# Fitting a nanobody to a GntR-type protein

The surface this nanobody covers is mostly helical, mixing charged side chains with small hydrophobic patches. It belongs to an HTH gntR-type domain-containing protein from the Terrabacteria group.

Target sequence: MSGTVHPDNKPLFIQIKEKIEDQIVNDLLLEGEQVPSTTQLSQFYKINHITVLKGINLLVDAGLIYKKRGVGMFVAEGAKEMLLRTRKSAFAEHYVVPMVQEADKLGLSTDELFQIITQLKGSDPHES

Starting nanobody: QVKLEESGGGLVQAGGSLRLSCAASGSTSDLLSTGWFRQAPGKEREFVADINSEYGITYYADSVKGRFTIYRDNYKNTVYLQMNSLKPEDTAVYYCNAVLREYYTQYWGQGTQVTVSS

Structure prediction before any mutation:
């Protein structure tokens, strides 16, 4: 996960939201663990406090983190499972549907698609 | 705003069946998914099943796979959970959950009790 944000792609507060979600999904922030403060996030990502708070509030509204008054912010119970469910539903719509539609245009069979997928998953660059 | 109303819970013998319903109202045109979580007393809320709103793609927790079926009635804006071969460990409050496409905002129903007696 890069400490750099991409100002040309998405609103910065969405990018902050997604970076925290990625840390939860990748077990870099565990359930019940304290989330870095708005000041720490602002310094690390080099964006202002108001923008960080905006992204944080989206995570709170989704039930992925919660605030303890006077203590800080914490990863909510069940947050990773909730994120994975949302991501799997979004993954199908954003990636699989377009892939199948393009495969139909190219005349690729289901077997040919499975062969491509199998080779790609077997060649993960982090696999040694 | 989305409002979710669950129904269909109750008491049933082990091996029996129930069908839960979740009727969504309000601003439902931006739904990404609707699904079910459950929570037994003293335990964490856990995922059961969900269905993608646009394409109907479904996902199931391993513990319910083959026994539970989630499906949707597009005309009634309602999602159903057919629960077959019920076991005592399925006893829980079942909560409907809806996720919007925009920022993945989530809405929860109030829950419906399912009790499976041995």
């Amino acid at each position: 996960m890069s400490g750099t944000v991409h100002p040309d792609n998405k609103p910065l507060f969405i990018q902050i939201k997604e970076k925290i979600e990625d840390q939860i999904v990748n077990d870099l922030l565990l359930e019940g663990e304290q989330v870095p403060s708005t000041t720490q996030l602002s310094q690390f990502y080099k964006i202002n406090h108001i923008t960080v708070l905006k992204g944080i509030n989206l995570l709170v509204d989704a039930g992925l983190i919660y605030k303890k008054r006077g203590v800080g912010m914490f990863v909510a119970e069940g947050a990773k499972e909730m994120l994975l469910r949302t991501r799997k539903s979004a993954f199908a719509e954003h990636y699989v549907v377009p892939m199948v539609q393009e495969a139909d245009k190219l005349g690729l069979s289901t077997d040919e698609l499975f062969q491509i997928i199998t080779q790609l998953k077997g060649s993960d660059p982090h696999e040694s | 705003q989305v409002k979710l109303e669950e129904s269909g819970g109750g008491l049933v013998q082990a091996g029996g069946s129930l069908r839960l319903s979740c009727a969504a109202s309000g601003s439902t045109s931006d739904l990404l998914s609707t699904g079910w979580f459950r929570q037994a007393p003293g335990k964490e809320r856990e995922f059961v099943a969900d269905i993608n709103s646009e394409y109907g793609i479904t996902y199931y927790a391993d513990s319910v796979k083959g026994r539970f079926t989630i499906y949707r009635d597009n005309y009634k804006n309602t999602v159903y959970l057919q629960m077959n071969s019920l076991k005592p460990e399925d006893t829980a409050v079942y909560y409907c959950n809806a996720v919007l496409r925009e920022y993945y905002t989530q809405y929860w129903g109030q829950g419906t009790q399912v009790t499976v007696s041995s």

Numbering runs sequentially along each chain, without an antibody scheme. All structures here are predicted, and every effect on binding is computed from them, not measured.

At the start, the nanobody's CDR loops reach target I14 and the helix running from T86 to V97, while its framework lies against target E77, E81, M82 and R85. Every mutation is in the nanobody, and each mutant is built on and compared with the reference, the best design so far.

## 1. Y104H

Y104, in CDR3, rests against target T86 and A90. Would you keep a histidine here or drop it?

Keep it; predicted binding improves, and this becomes the reference. H104 retains T86 but gives up A90. A smaller ring may fit more comfortably, though the contacts alone do not explain the gain.

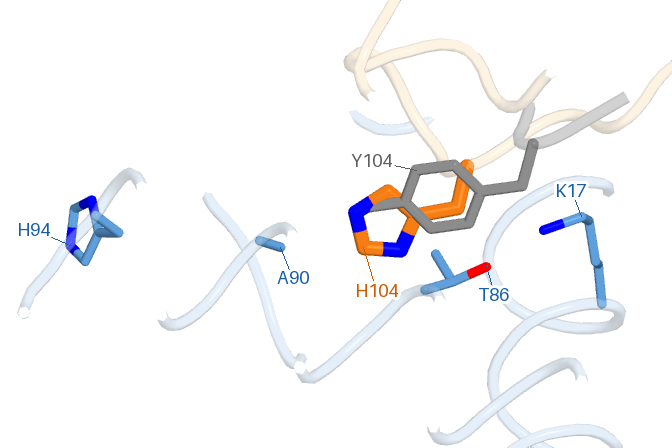
Y104H near target K17, T86, A90 and H94, with the old side chain gray, the new one orange and target residues blue. In every panel, a dashed line is a polar contact in that particular model; the text follows the consensus of the predictions, so the two can differ.

## 2. R101V

R101, in CDR3, forms a salt bridge with target E93. What does valine mean for binding?

Predicted binding is reduced. V101 finds no lasting partner, and a new hydrogen bond from nanobody Q106 to target T86 does not compensate. The likely cost is the lost charge pair, which a short, neutral side chain cannot make.

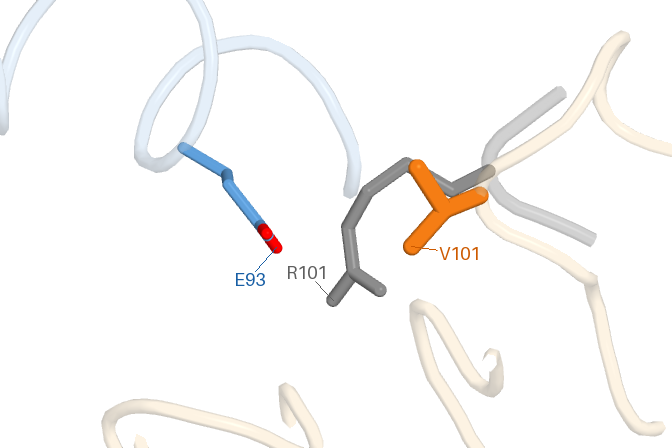
R101V beside target E93.

## 3. S33T

S33, in CDR1, only grazes target S89. Is threonine likely to make the nanobody stickier?

No, predicted binding is about the same, so the reference stands. T33 grazes S89 too, and its extra methyl group apparently adds little.

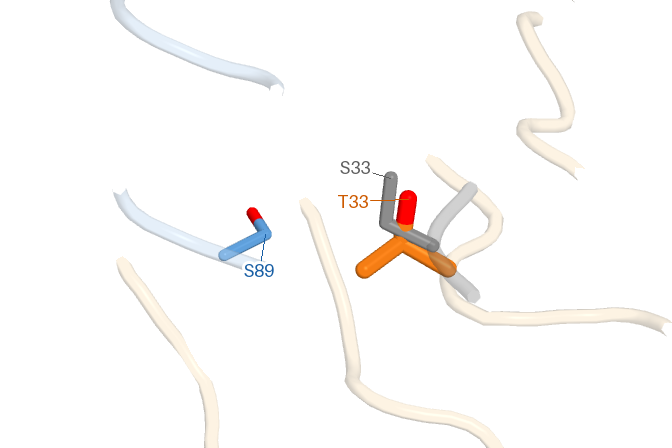
S33T beside target S89.

## 4. N52T/V99G

N52, in CDR2, hydrogen-bonds to target E93, and V99, in CDR3, brushes target T86. Is this pair worth keeping?

Drop it; predicted binding suffers badly. T52 preserves the hydrogen bond and leans on target S89 and E93, while G99 brushes target R85. Nanobody D50 and Y59 gain hydrogen bonds, but nanobody E54 nears the like-charged E93, and Y103 loses target K10 and P11. Glycine may loosen CDR3, although neither mutation is tested alone.

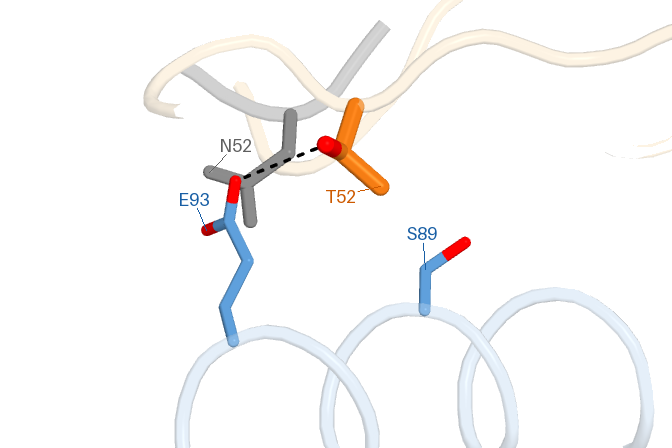
N52T beside target S89 and E93.

## 5. N52L/T105I

N52 has its hydrogen bond to target E93, while T105, in CDR3, makes no consistent contact. What follows from making both hydrophobic?

Predicted binding is enhanced, and this mutant becomes the reference. L52 trades the hydrogen bond for a fit against target S89, I105 grazes target I14, and nanobody D50 gains a hydrogen bond to S89. Closer packing may outweigh the lost polar contact, but the credit belongs to the pair.

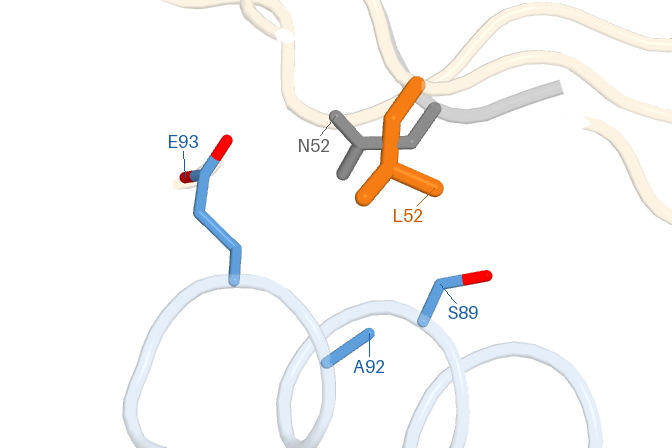
N52L among target S89, A92 and E93.

## 6. Y103I/I105Y

Y103, in CDR3, lies across target K10, P11 and I14 and makes a backbone hydrogen bond with K17. I105 grazes target I14. Would swapping them tighten the grip?

No, the modelled grip is far weaker. I103 keeps I14 and the backbone bond but loses K10 and P11, while Y105 settles against target L58 and D61. A ring at 105 apparently cannot stand in for one at 103.

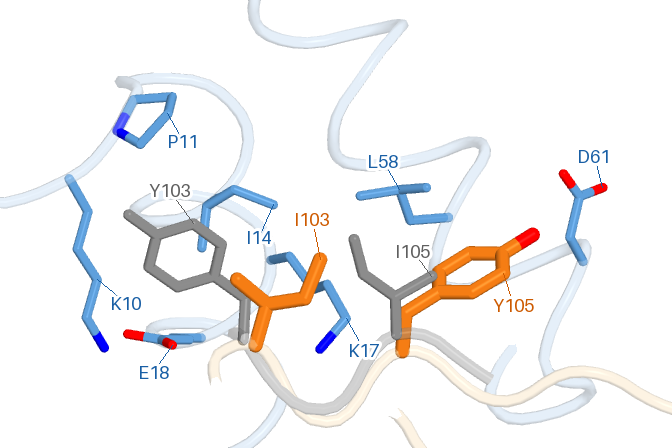
Y103I/I105Y with target K10, P11, I14, K17, E18, L58 and D61.

## 7. H104R/Q106P

In CDR3, H104 rests on target T86 and Q106 on target A62. Would you keep arginine and proline in their places?

Drop them; predicted binding suffers. Both contacts survive, but R104 sits near the positive target R87. Repulsion is a plausible cause, and proline may also constrain the loop awkwardly.

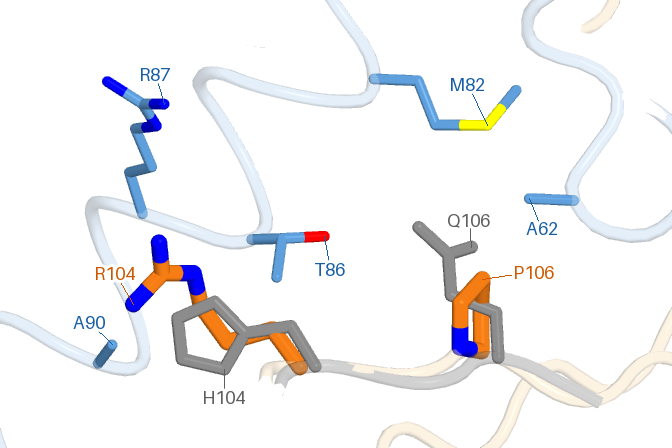
H104R/Q106P with target A62, M82, T86, R87 and A90.

## 8. L52I/Y103S

L52 sits against target S89, and Y103 covers target K10, P11 and I14. How does binding respond to isoleucine and serine?

Predicted binding is greatly reduced. I52 still meets S89, whereas S103 holds on to nothing. That points to serine being too small for the patch, though the isoleucine may contribute.

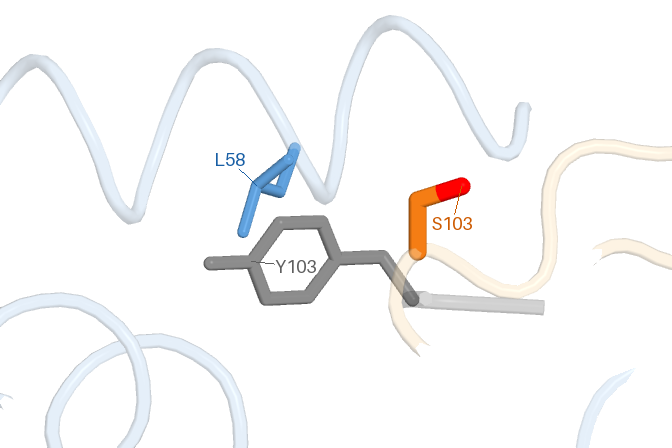
Y103S near target L58, with the old nanobody laid onto the new pose.

## 9. Y103E/I105P

Y103 spans target K10, P11 and I14, and I105 brushes I14. Are glutamate and proline likely to be stickier?

No, they are predicted to be far less sticky. E103 retains I14 and the backbone bond with target K17 but loses K10 and P11, and P105 has no regular partner. In the framework, F47 gains target E81 while W108 leaves target A62. Both the missing ring and a stiffened loop could be responsible.

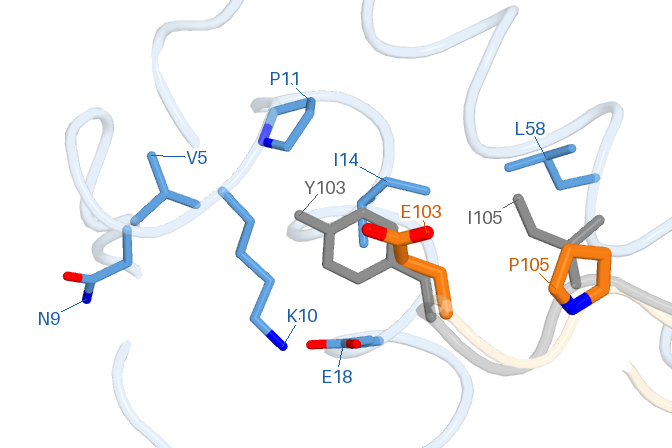
Y103E/I105P with target V5, N9, K10, P11, I14, E18 and L58.

## 10. Y103R

Here Y103 changes alone, from its seat on target K10, P11 and I14. Would you keep arginine or drop it?

Drop it; predicted binding falls sharply. R103 moves to target L58, abandoning the tyrosine's contacts, and nanobody W108 loses both its packing and its hydrogen bond with target A62. This mutant isolates position 103, and suggests that a broad, neutral ring helps seat the whole loop, as none of the replacements does.

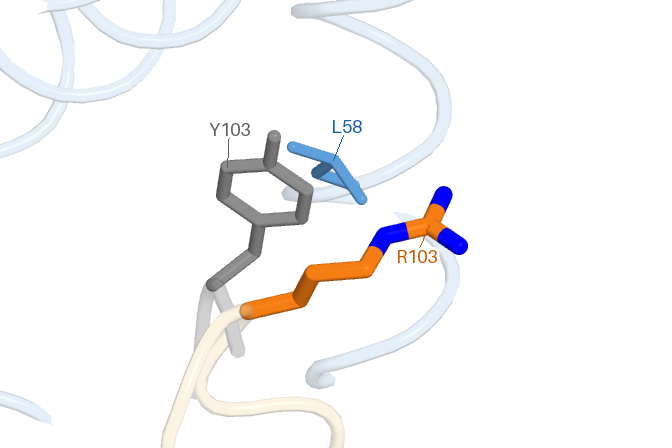
Y103R near target L58, with the old nanobody laid onto the new pose.

## 11. R101L/H104Y

R101 lies along target E93 and forms a salt bridge with it, while H104 touches target T86. What is the consequence of leucine and a restored tyrosine?

Predicted binding is reduced. L101 only skims E93, and Y104 regains target A90. Nanobody Y55 leaves E93 and hydrogen-bonds to target Q101, while nanobody E54 approaches E93. Both changes may cost something, since earlier mutants favored arginine at 101 and histidine at 104.

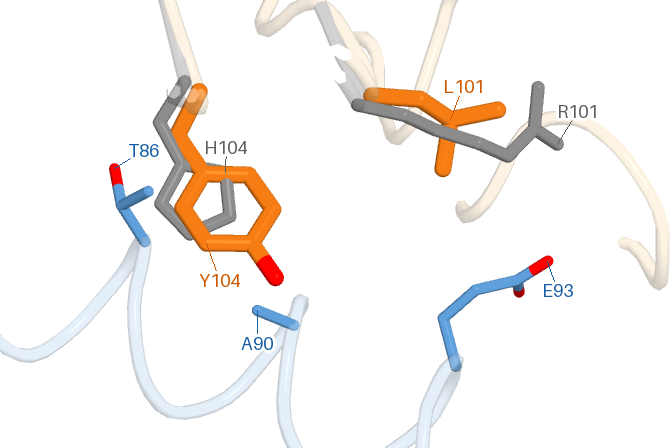
R101L/H104Y with target T86, A90 and E93.

## 12. T34M

T34, in CDR1, has no regular contact with the target. Would methionine make the nanobody stickier?

No, binding is expected to stay about the same, and T34 remains. M34 does not engage the target either, which probably explains the indifference, although nanobody D50 now also leans on target R85.

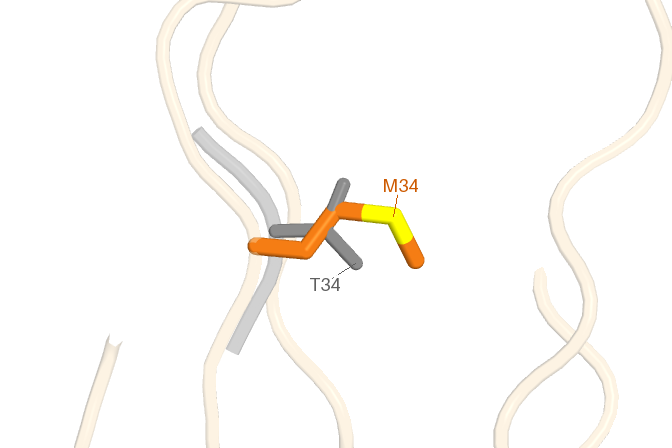
T34M, with no target residue close enough to be drawn.

## 13. D30S/S33T

In the current reference, neither D30 nor S33 of CDR1 reliably touches the target. Would you keep this pair or drop it?

Keep it; predicted binding improves, giving a new reference. S30 stays clear of the target and T33 just grazes target S89, so the contacts explain little. S33T was neutral on an earlier reference, which hints that removing D30's negative charge helps, but D30S is never tested alone.

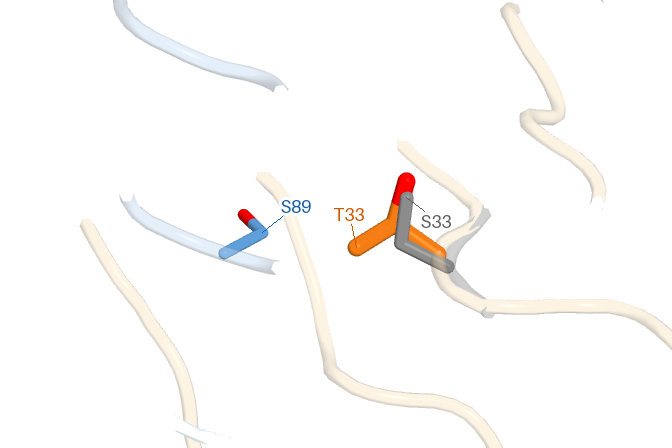
S33T beside target S89.

## 14. E54K/E102I

E54, in CDR2, skims target E93, while E102, in CDR3, has no fixed partner. What does replacing both acids do?

Predicted binding is essentially unaltered, and the reference stays. K54 only skims E93, forming no salt bridge, and I102 finds no partner. Both positions are probably too peripheral for these changes to register.

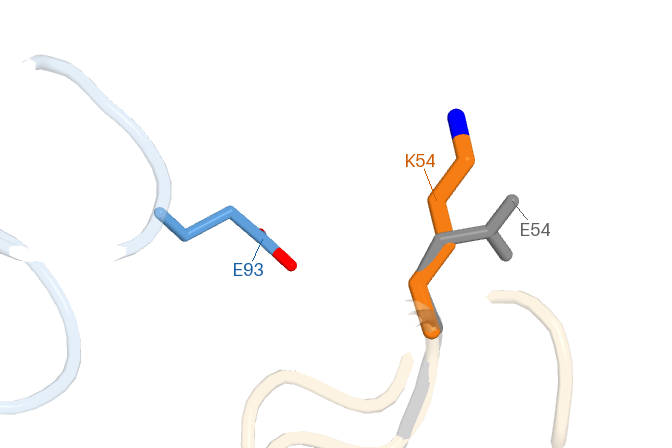
E54K beside target E93.

## 15. L32Q/E102Y

L32, in CDR1, nestles against target S89, A90 and E93, while E102 is unengaged. Are glutamine and tyrosine likely to stick better?

No, the prediction is far worse. Q32 hydrogen-bonds to E93 and keeps A90, but both it and nanobody L52 lose S89. Y102 brushes target P11 and I14, and nanobody H104 and I105 gain A90 and I14, respectively. Disturbed packing around S89 may outweigh these additions, though the tyrosine could share the blame.

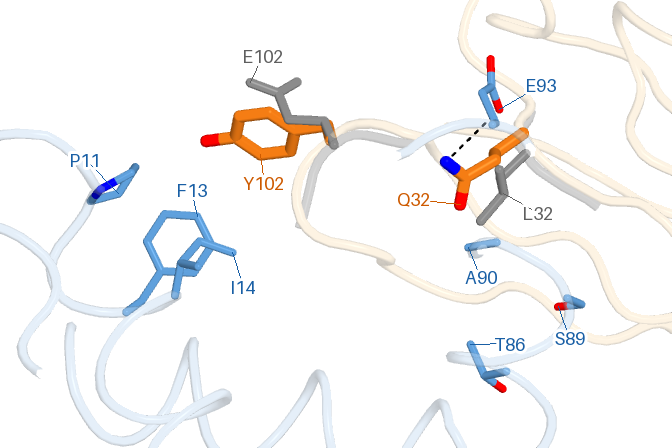
L32Q/E102Y with target P11, F13, I14, T86, S89, A90 and E93.

## 16. L52K/Y55E

In CDR2, L52 rests on target S89 and Y55 on target E93 and V97. Would you keep charged residues at both positions?

Drop them; predicted binding suffers severely. The modelled complex is too uncertain for its contacts to be read. Plausibly, the charges spoil hydrophobic packing, and glutamate at 55 would face the acidic E93.

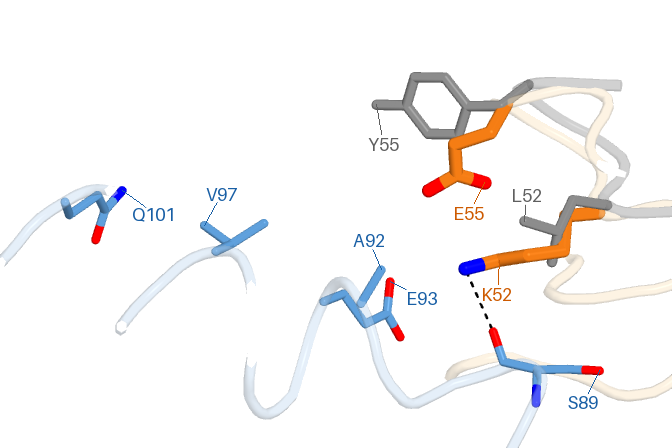
L52K/Y55E with target S89, A92, E93, V97 and Q101.

## 17. L52N/V99T

L52 lies against target S89, and V99 brushes target T86. How does binding fare with asparagine and threonine?

Predicted binding is reduced. N52 recovers its hydrogen bond to target E93 in place of the S89 contact, and T99 still brushes T86. CDR3 shifts: Y103 exchanges target K10 and P11 for F13 and L58, I105 meets target D61, and R101 lies less closely against E93. This fits a preference for leucine at 52, but V99T may be what moves the loop.

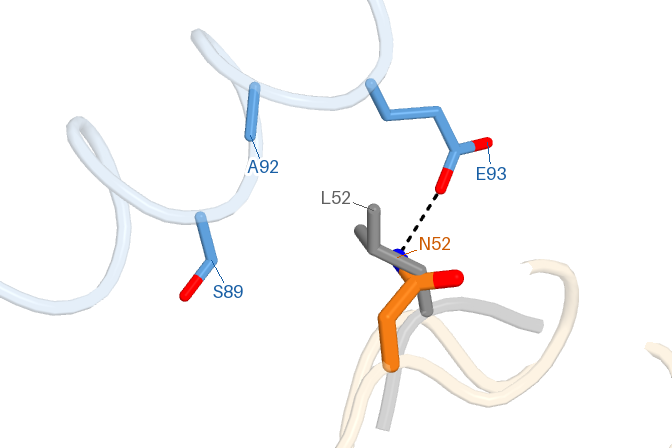
L52N among target S89, A92 and E93.

## What this target wants

The best design is mutant 13, which carries D30S, S33T, N52L, Y104H and T105I. Its interface is modelled with confidence, and its predicted binding is far better than the starting nanobody's.

Final nanobody: QVKLEESGGGLVQAGGSLRLSCAASGSTSSLLTTGWFRQAPGKEREFVADILSEYGITYYADSVKGRFTIYRDNYKNTVYLQMNSLKPEDTAVYYCNAVLREYHIQYWGQGTQVTVSS

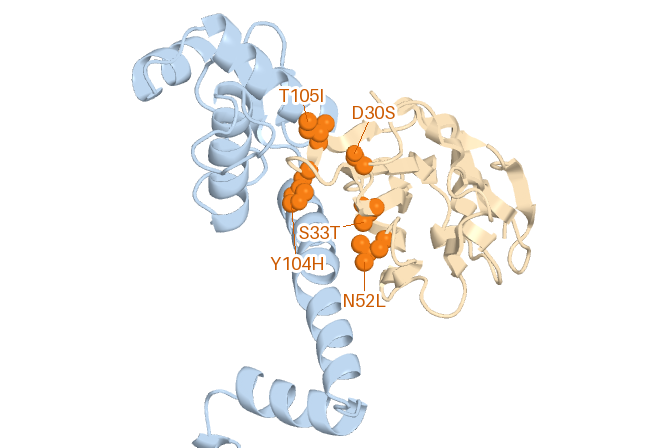
The whole final complex, with the target pale blue, the nanobody pale orange and side chains that differ from the start as orange spheres.

The predictions favor tyrosine at nanobody position 103, covering target K10, P11 and I14, and arginine at 101, pairing with target E93. Histidine is preferred to tyrosine at 104, beside target T86. On less direct evidence from paired mutations, they favor leucines at 32 and 52 around target S89, and tyrosine at 55 against target E93 and V97.

Other nanobody contacts are present but untested by mutation: D50's salt bridge with target R85, F47 and Y59 against that same arginine, and F37 and W108 against target M82. Nanobody positions 33, 34 and 54 appear tolerant of the changes tried.

The predictions argue against removing the ring at 103 or the charge at 101. More tentatively, they discourage charges at 52 and 55, a positive side chain near target R87, and glycine or proline at the CDR3 positions tried. A new hydrogen bond is no guarantee of better predicted binding, especially when it comes at the expense of existing packing.